# Mutations in a nanobody against a Streptosporangium recombinase family protein

Target sequence, possibly a single domain of the Streptosporangium protein: MTSPSELLDTSPTRAIGYMCIAADTDPVEIAQLREGISAYAAGKGLHLLDVLIDTSGAGTSAFAELIEALREQDASVVIVPAITHLARFPGLQQALIGLLKDARALVMEIVPQVIPLQHDGGQL

Starting nanobody (VHH) sequence: QVQLVESGGGLVQPGGRLRLSCAASGFTGTLMIVQWYRQSPGTERELVAAIIISIGVADYGDSVKGRFTISRDNAKTTVYLEMNSLKPEDTATYYCSASGRRQDYWGRGTQVTVSS

Structure prediction before any mutation:
Amino acid sequence: MTSPSELLDTSPTRAIGYMCIAADTDPVEIAQLREGISAYAAGKGLHLLDVLIDTSGAGTSAFAELIEALREQDASVVIVPAITHLARFPGLQQALIGLLKDARALVMEIVPQVIPLQHDGGQL
Amino acid sequence: QVQLVESGGGLVQPGGRLRLSCAASGFTGTLMIVQWYRQSPGTERELVAAIIISIGVADYGDSVKGRFTISRDNAKTTVYLEMNSLKPEDTATYYCSASGRRQDYWGRGTQVTVSS
Repeated sequence: MTSPSELLDTSPTRAIGYMCIAADTDPVEIAQLREGISAYAAGKGLHLLDVLIDTSGAGTSAFAELIEALREQDASVVIVPAITHLARFPGLQQALIGLLKDARALVMEIVPQVIPLQHDGGQL
Repeated sequence: QVQLVESGGGLVQPGGRLRLSCAASGFTGTLMIVQWYRQSPGTERELVAAIIISIGVADYGDSVKGRFTISRDNAKTTVYLEMNSLKPEDTATYYCSASGRRQDYWGRGTQVTVSS
């Protein structure tokens, strides 16, 4: 039997979630972040394979693990709640995005750092 | 087996300079990111500077930007923190940390004291 996915060449893009939390983060907040990543992936039609959690609070201690996971699981998207989960310093954020791009992975943010201030006629 | 060793700390007057070194040994994998942290008694550890080893790109915390420079040697086994225009508030134990493929590594720290 031939499944529709085999005929359409539309296999879902494979994604890994990545988040950085402080060691004393409320478990409810951790669950909310995980659910946010899962919901985001579903809404974008991505196949979420795993969520890596960095508990250092610094945002960079698990990056090597992330690179390895992307390769091992043939994933091409990294989902973060916000770019600050990838690195604390802006210069590193941009450099790490570049390194992920070199590894064929796109970074997708649930909450983008630069958001249009308004839609026509609105405030903000 | 894997060791990070800091050196270069000491006592210096305000406005002075120091160069810290973080030497890595025993690694069998790829170092990705090396960071300098500092901590004074009674405070939380502060991330001061970081460098991505493979490409040499660095960034700094606001409290040290313009005064500190992080760099690496050509062999990519030693990371330096050059500290200029030192202030009393820079007094701390300085630690280097490296993120490898499966875990983080920490040095034992080197003391920097800025006092008149």

The target site combined a loop running from T55 to A62, a helix bearing F63 and E65, and a largely hydrophobic patch formed by loop residue F89 and helical residues G91, L92, A95, L96 and L99. In the starting design, the binder's CDR2 covered the patch, CDR1 met T60, F63 and L96, and CDR3 lay near S61 and E65.

All structures and binding changes came from a computational model that scored predicted interfaces, and none was measured. Residues are numbered sequentially along each chain, not by an antibody scheme. Each round mutated the incumbent, the best design up to that point.

## Round 1: M32F, R101Q, Q103R

A first look at M32F, R101Q and Q103R predicted better binding. In CDR1, methionine had touched only target F63, whereas phenylalanine also reached L96 and L99, plausibly because its broad ring suited that hydrophobic surface.

In CDR3, R101Q gave up a backbone hydrogen bond to target E65 and a salt bridge to E68, but also removed a positive charge near target R71. Binder R102 now paired with E65, and the new R103 grazed S61. Binder Y37 lost contact with target A58, as did binder I52 with target L99. No single mutation could be credited, and all three were carried forward.

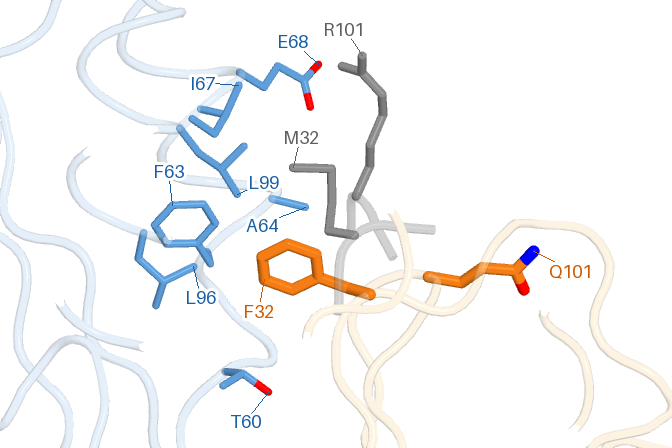
M32F and R101Q near target F63, E68, L96 and L99, with old side chains in gray, new ones in orange and target residues in blue. Dashes in these pictures mark polar contacts in a single prediction; the discussion ignores those that don't recur across predictions.

## Round 2: D59L, S99V, D104N

Checked in silico, D59L, S99V and D104N looked like a large downgrade. The model could not place the variant reliably. In the incumbent, CDR2 residue D59 lay against target F89 and G91 and hydrogen-bonded to the G91 backbone, which a leucine side chain cannot do. CDR3 residues S99 and D104 had rested on target S61 and S56, respectively. Losing the D59 bond was one possible cause, and the incumbent was retained.

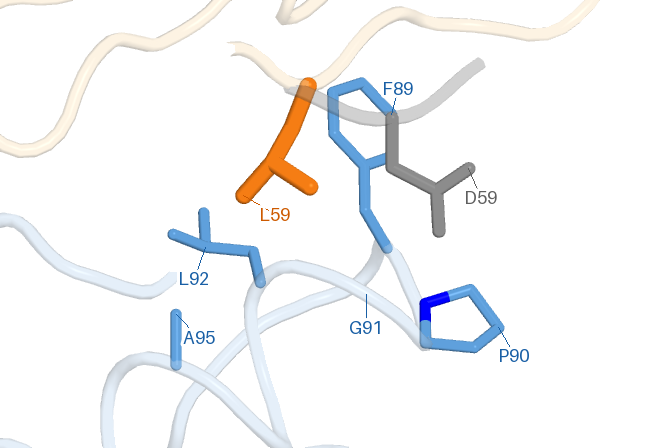
D59L beside target F89, G91 and L92.

## Round 3: F32N, I55V, A58Y

The F32N, I55V, A58Y form was predicted to grip the target far less tightly and was discarded. Its binding mode was unresolved. Asparagine put a small polar group where the ring had covered target F63, L96 and L99, a likely mismatch. In CDR2, valine shortened a side chain touching target L99, and tyrosine added bulk where alanine had only brushed target L92.

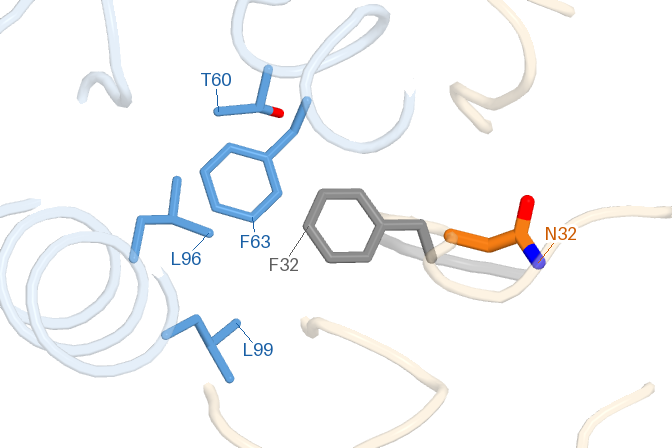
F32N near target F63, L96 and L99.

## Round 4: L31I, S99G, R102G

Modelling suggested that L31I, S99G and R102G together helped binding. CDR1 position 31 made no persistent contact before or after. In CDR3, S99 had rested on target S61 and R102 had formed a salt bridge with E65, while both glycines merely skimmed S61. The contacts therefore did not explain the gain, although glycine may have let the loop settle more comfortably. This variant became the incumbent.

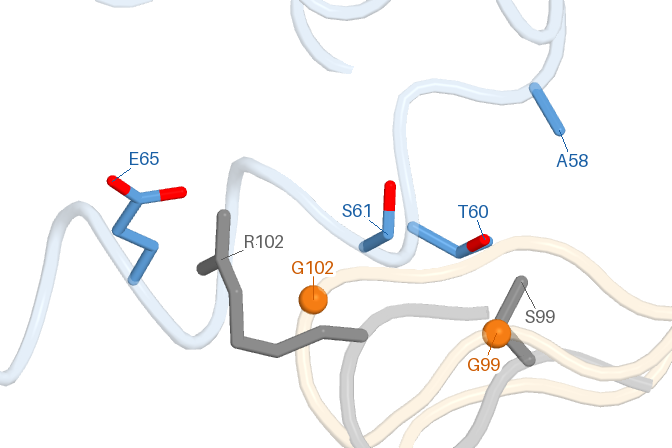
R102G and S99G near target T60, S61 and E65.

## Round 5: F32H, Q35I, D59L

On computation, F32H, Q35I and D59L appeared to be a major step down. No dependable complex emerged, and the incumbent stood. Histidine kept a ring at the position facing target F63, L96 and L99, but a more polar one. Isoleucine removed the CDR1 amide beside target A58, and leucine again removed the side chain that bonded to the target G91 backbone. Any of these could have contributed.

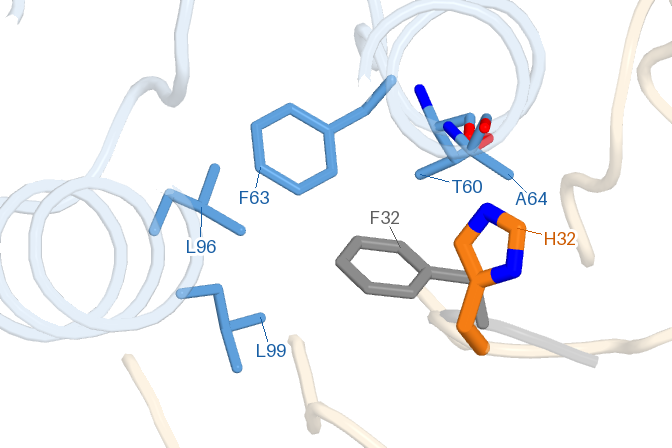
F32H laid onto the earlier design's pose, near target F63, L96 and L99.

## Round 6: G102F

The G102F form was expected to hold the target about as tightly as the incumbent. A marginal contact with target S61 gave way to an equally marginal one with E65, and binder D104 gained a hydrogen bond to target S56. The ring apparently found no hydrophobic partner, though this CDR3 conformation had room for it. Glycine was kept.

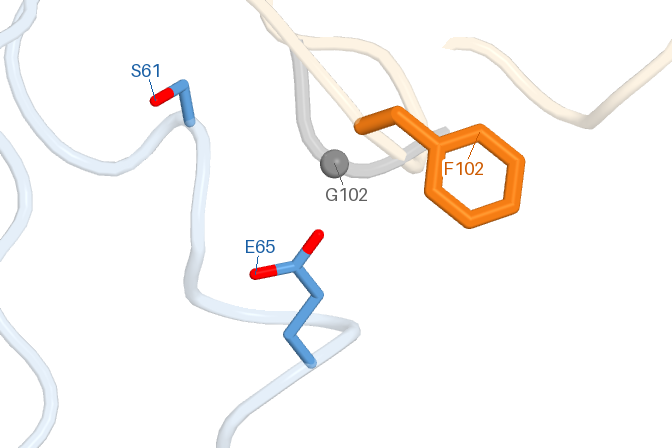
G102F near target S61 and E65.

## Round 7: V57L, G99L, G102T

The prediction for V57L, G99L and G102T was much weaker binding. The model found no convincing arrangement, so the mutations were dropped. CDR2 residue V57 had sat against target A95, and both CDR3 glycines had lightly touched S61. Since position 102 had just tolerated phenylalanine, crowding at binder position 57 or 99 seemed the likelier explanation.

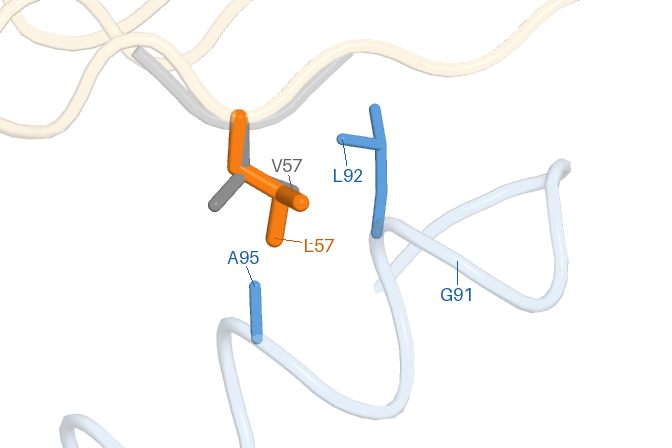
V57L laid onto the earlier design's pose, near target G91, L92 and A95.

## Round 8: I52T, I55K, G99F

Evaluated computationally, I52T, I55K and G99F amounted to a steep decline. The variant's position on the target was uncertain, and it was set aside. Threonine made the CDR2 contact with target L92 and L96 smaller and more polar, and lysine brought charge to a position that had grazed A95. Phenylalanine may also have been too large for the space beside target S61.

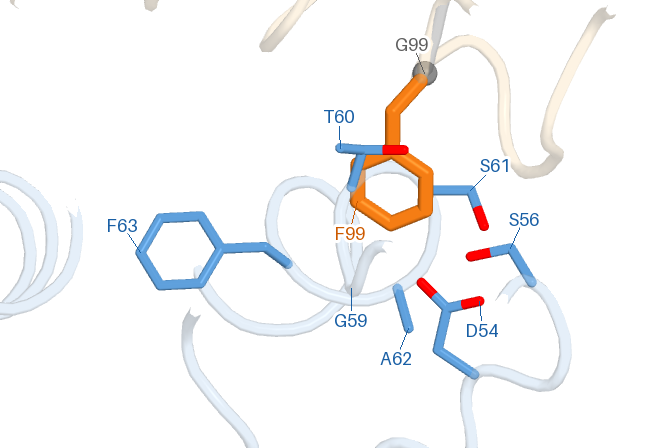
G99F laid onto the earlier design's pose, near target G59, T60, S61 and A62.

## Round 9: Q35R

The Q35R form was predicted to grip the target far more tightly. Glutamine at this CDR1 position had simply leaned on target A58. Arginine kept that contact and added hydrogen bonds to the target G59 backbone and to S61. Its length and multiple donor groups probably suited the oxygen atoms of this loop, and no salt bridge was involved.

Binder Q101 also gained a backbone-to-backbone hydrogen bond with target S61 and a contact with E65, while binder F32 traded target L99 for T60. As the only mutation, Q35R accounted for the gain and was adopted.

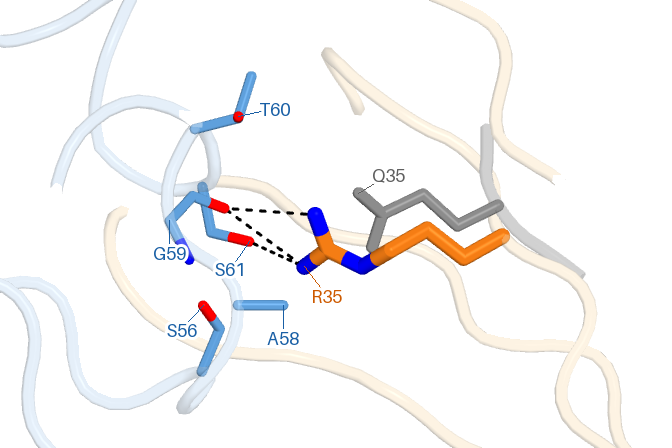
Q35R beside target A58, G59 and S61.

## Round 10: R35L, V57M, G99N

R35L, V57M and G99N seemed, in the model, to hurt binding severely. No trustworthy structure resulted. Leucine could not reproduce the arginine's hydrogen bonds to target G59 and S61, a likely cost. Methionine lengthened the side chain facing target A95, and asparagine added bulk beside S61. The incumbent was unchanged.

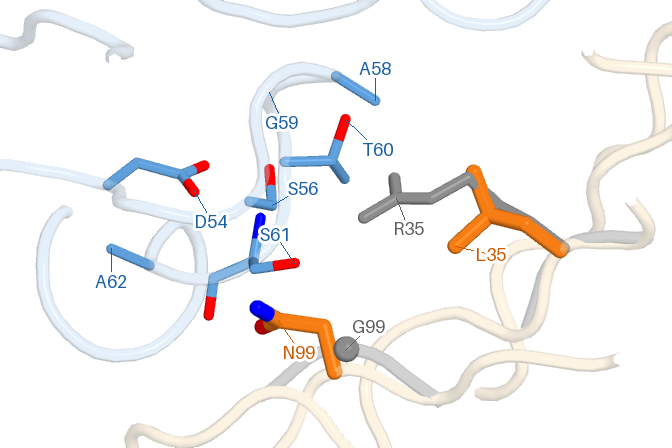
R35L and G99N laid onto the earlier design's pose, near target A58, G59 and S61.

## Round 11: V57L, G102I, D104S

An in silico check of V57L, G102I and D104S indicated a large setback. The variant could not be docked with confidence and was not kept. In the incumbent, the G102 backbone now hydrogen-bonded to target T55 and S61, while D104 touched S56 and bonded to S61. Branched isoleucine may have disturbed this close approach, and serine offered less reach and no charge. Leucine again enlarged the residue facing target A95.

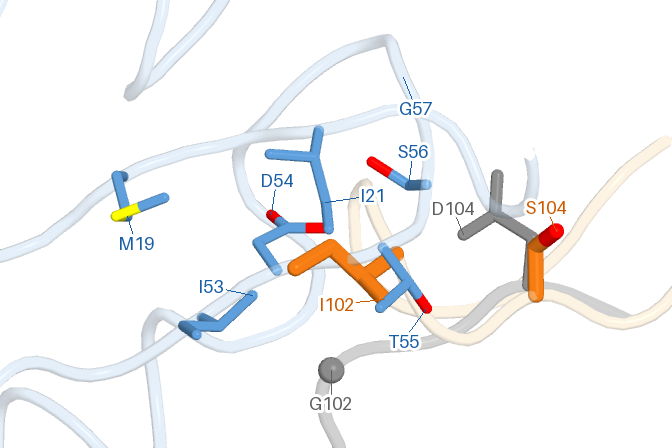
G102I and D104S laid onto the earlier design's pose, near target D54, T55 and S56.

## Round 12: R35T, V57T, G100L

With R35T, V57T and G100L, the binder's modelled grip was much looser. T35 scarcely reached target A58 and made neither of the arginine's hydrogen bonds, consistent with a need for length there. T57 preserved the contact with target A95, whereas L100 in CDR3 lost glycine's faint contact with S61. Binder F32 also parted from target T60, binder D59 from target L92, and binder Q101 from the target S61 backbone. The incumbent remained.

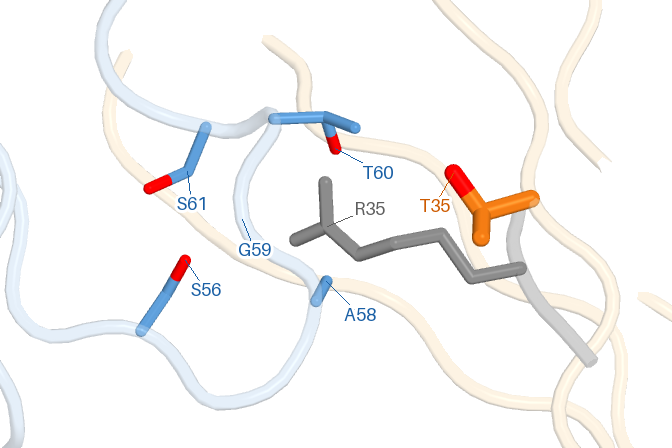
R35T beside target A58, G59 and S61.

## Round 13: I52N, G99R, G100A

I52N, G99R and G100A were computed to weaken binding greatly. The model settled on no reliable orientation, and none was retained. Asparagine replaced a hydrophobic contact with target L92 and L96, and the other mutations added side chains to glycines skirting S61. Polarity against the leucines and crowding at the loop were both plausible causes.

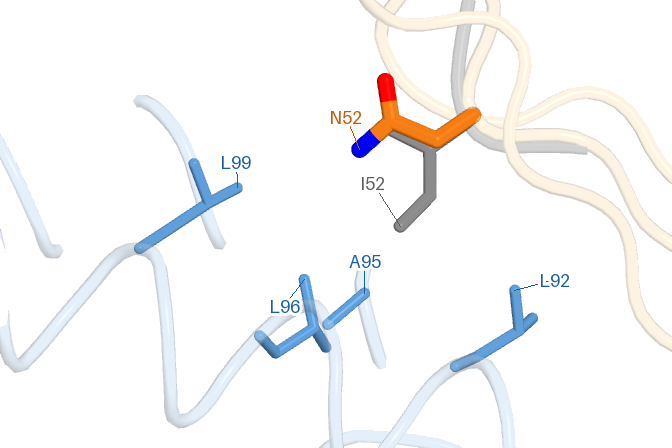
I52N laid onto the earlier design's pose, near target L92, A95 and L96.

## Round 14: F32L, G102L, D104S

Assessed by the model, F32L, G102L and D104S looked far worse than the incumbent. The complex was poorly defined, and the variant was rejected. L32 remained hydrophobic but lacked the flat ring that had met target T60, F63 and L96. The CDR3 mutations again altered residues bonded to target T55 and S61, so the loss could not be assigned to the ring alone.

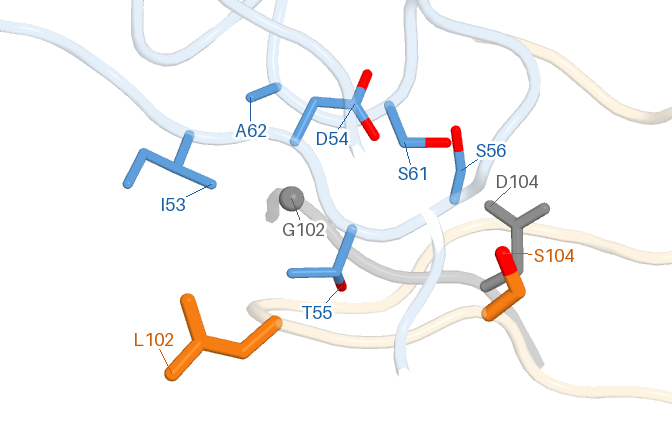
G102L and D104S laid onto the earlier design's pose, near target T55, S56 and S61.

## Round 15: I33A

The I33A form was predicted to bind less tightly. Isoleucine in CDR1 had fitted against target T60, which alanine hardly reached. Binder F32 regained target L99 and binder R35 bonded to T60, but binder D59 lost target L92 and binder Q101 lost E65. The larger side chain presumably filled space that kept the interface seated, and it was retained.

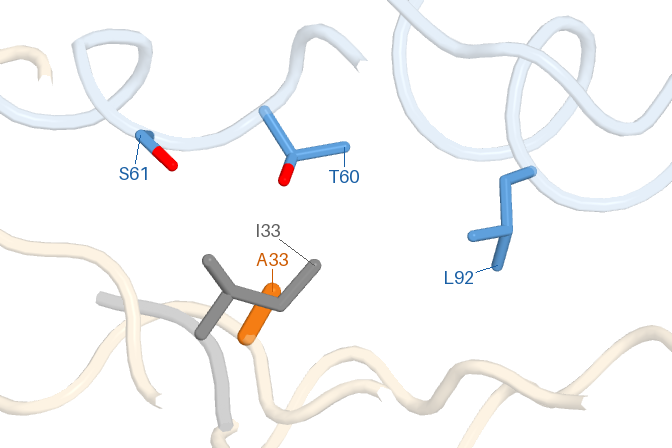
I33A near target T60, S61 and L92.

## Round 16: R35Q, G102R, R103Q

The calculation for R35Q, G102R and R103Q, all reversions to starting residues, pointed to much poorer binding. Q35 touched target A58 and bonded to the A58 and G59 backbones, but no longer to S61. R102 recovered its salt bridge with target E65 at the expense of glycine's backbone bonds to T55 and S61. Q103 still grazed S61 but not T55, and binder Q101 lost its S61 bond and E65 contact. The salt bridge apparently could not replace the network around target S61, and the incumbent was kept.

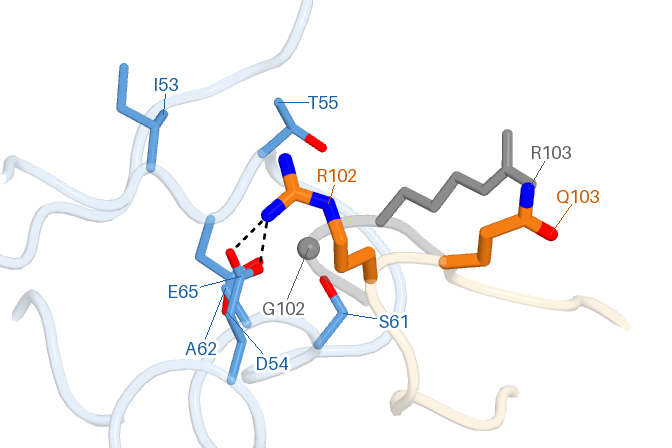
G102R and R103Q near target T55, S61 and E65.

## Resulting design

The best design was the round 9 variant, carrying L31I, M32F, Q35R, S99G, R101Q, R102G and Q103R. Its interface was modelled with confidence, and its predicted binding was far better than that of the starting design.

Final sequence: QVQLVESGGGLVQPGGRLRLSCAASGFTGTIFIVRWYRQSPGTERELVAAIIISIGVADYGDSVKGRFTISRDNAKTTVYLEMNSLKPEDTATYYCSAGGQGRDYWGRGTQVTVSS

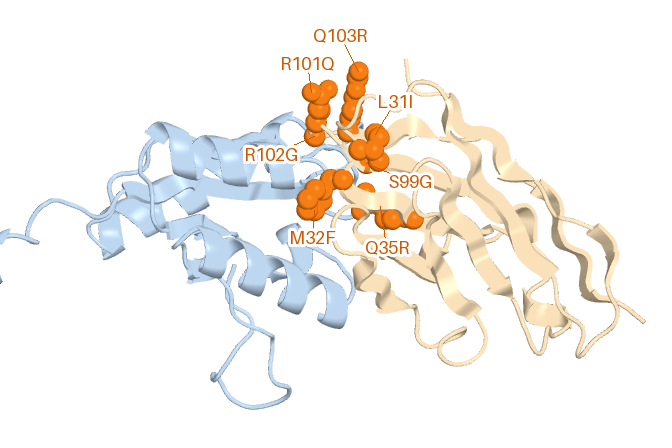
The final complex, with the target in pale blue, the binder in pale orange and side chains that differ from the start as orange spheres.

## What the predictions favored

At the target's T55–A62 loop, the predictions favored close hydrogen bonding. The clearest evidence was for a long donor side chain, arginine, at binder position 35, reaching target G59 and S61. A substantial hydrophobic residue at position 33 was also preferred against target T60. Binder D104 and the backbones of Q101 and G102 completed the network.

On the hydrophobic surface, the favored design placed a nonpolar aromatic ring at binder position 32 against target F63 and L96. Aliphatic binder residues I52, I55 and V57 covered target L92, A95, L96 and L99, while binder L47 and A50 met F89 and binder D59 accepted a hydrogen bond from the target G91 backbone. These preferences were less certain, because positions 32, 52, 55, 57 and 59 were changed only in combinations, and 47 and 50 not at all.

With the same caution, the predictions argued against polar residues at binder positions 32 and 52, larger ones at 57, 99 and 100, and loss of either aspartate. Position 102 tolerated bulk before R35 was introduced, but every later variant lacking that glycine fared far worse. Shortening the side chain at 33 or 35, or trading the loop's hydrogen bonds for a salt bridge to target E65, was also disfavored.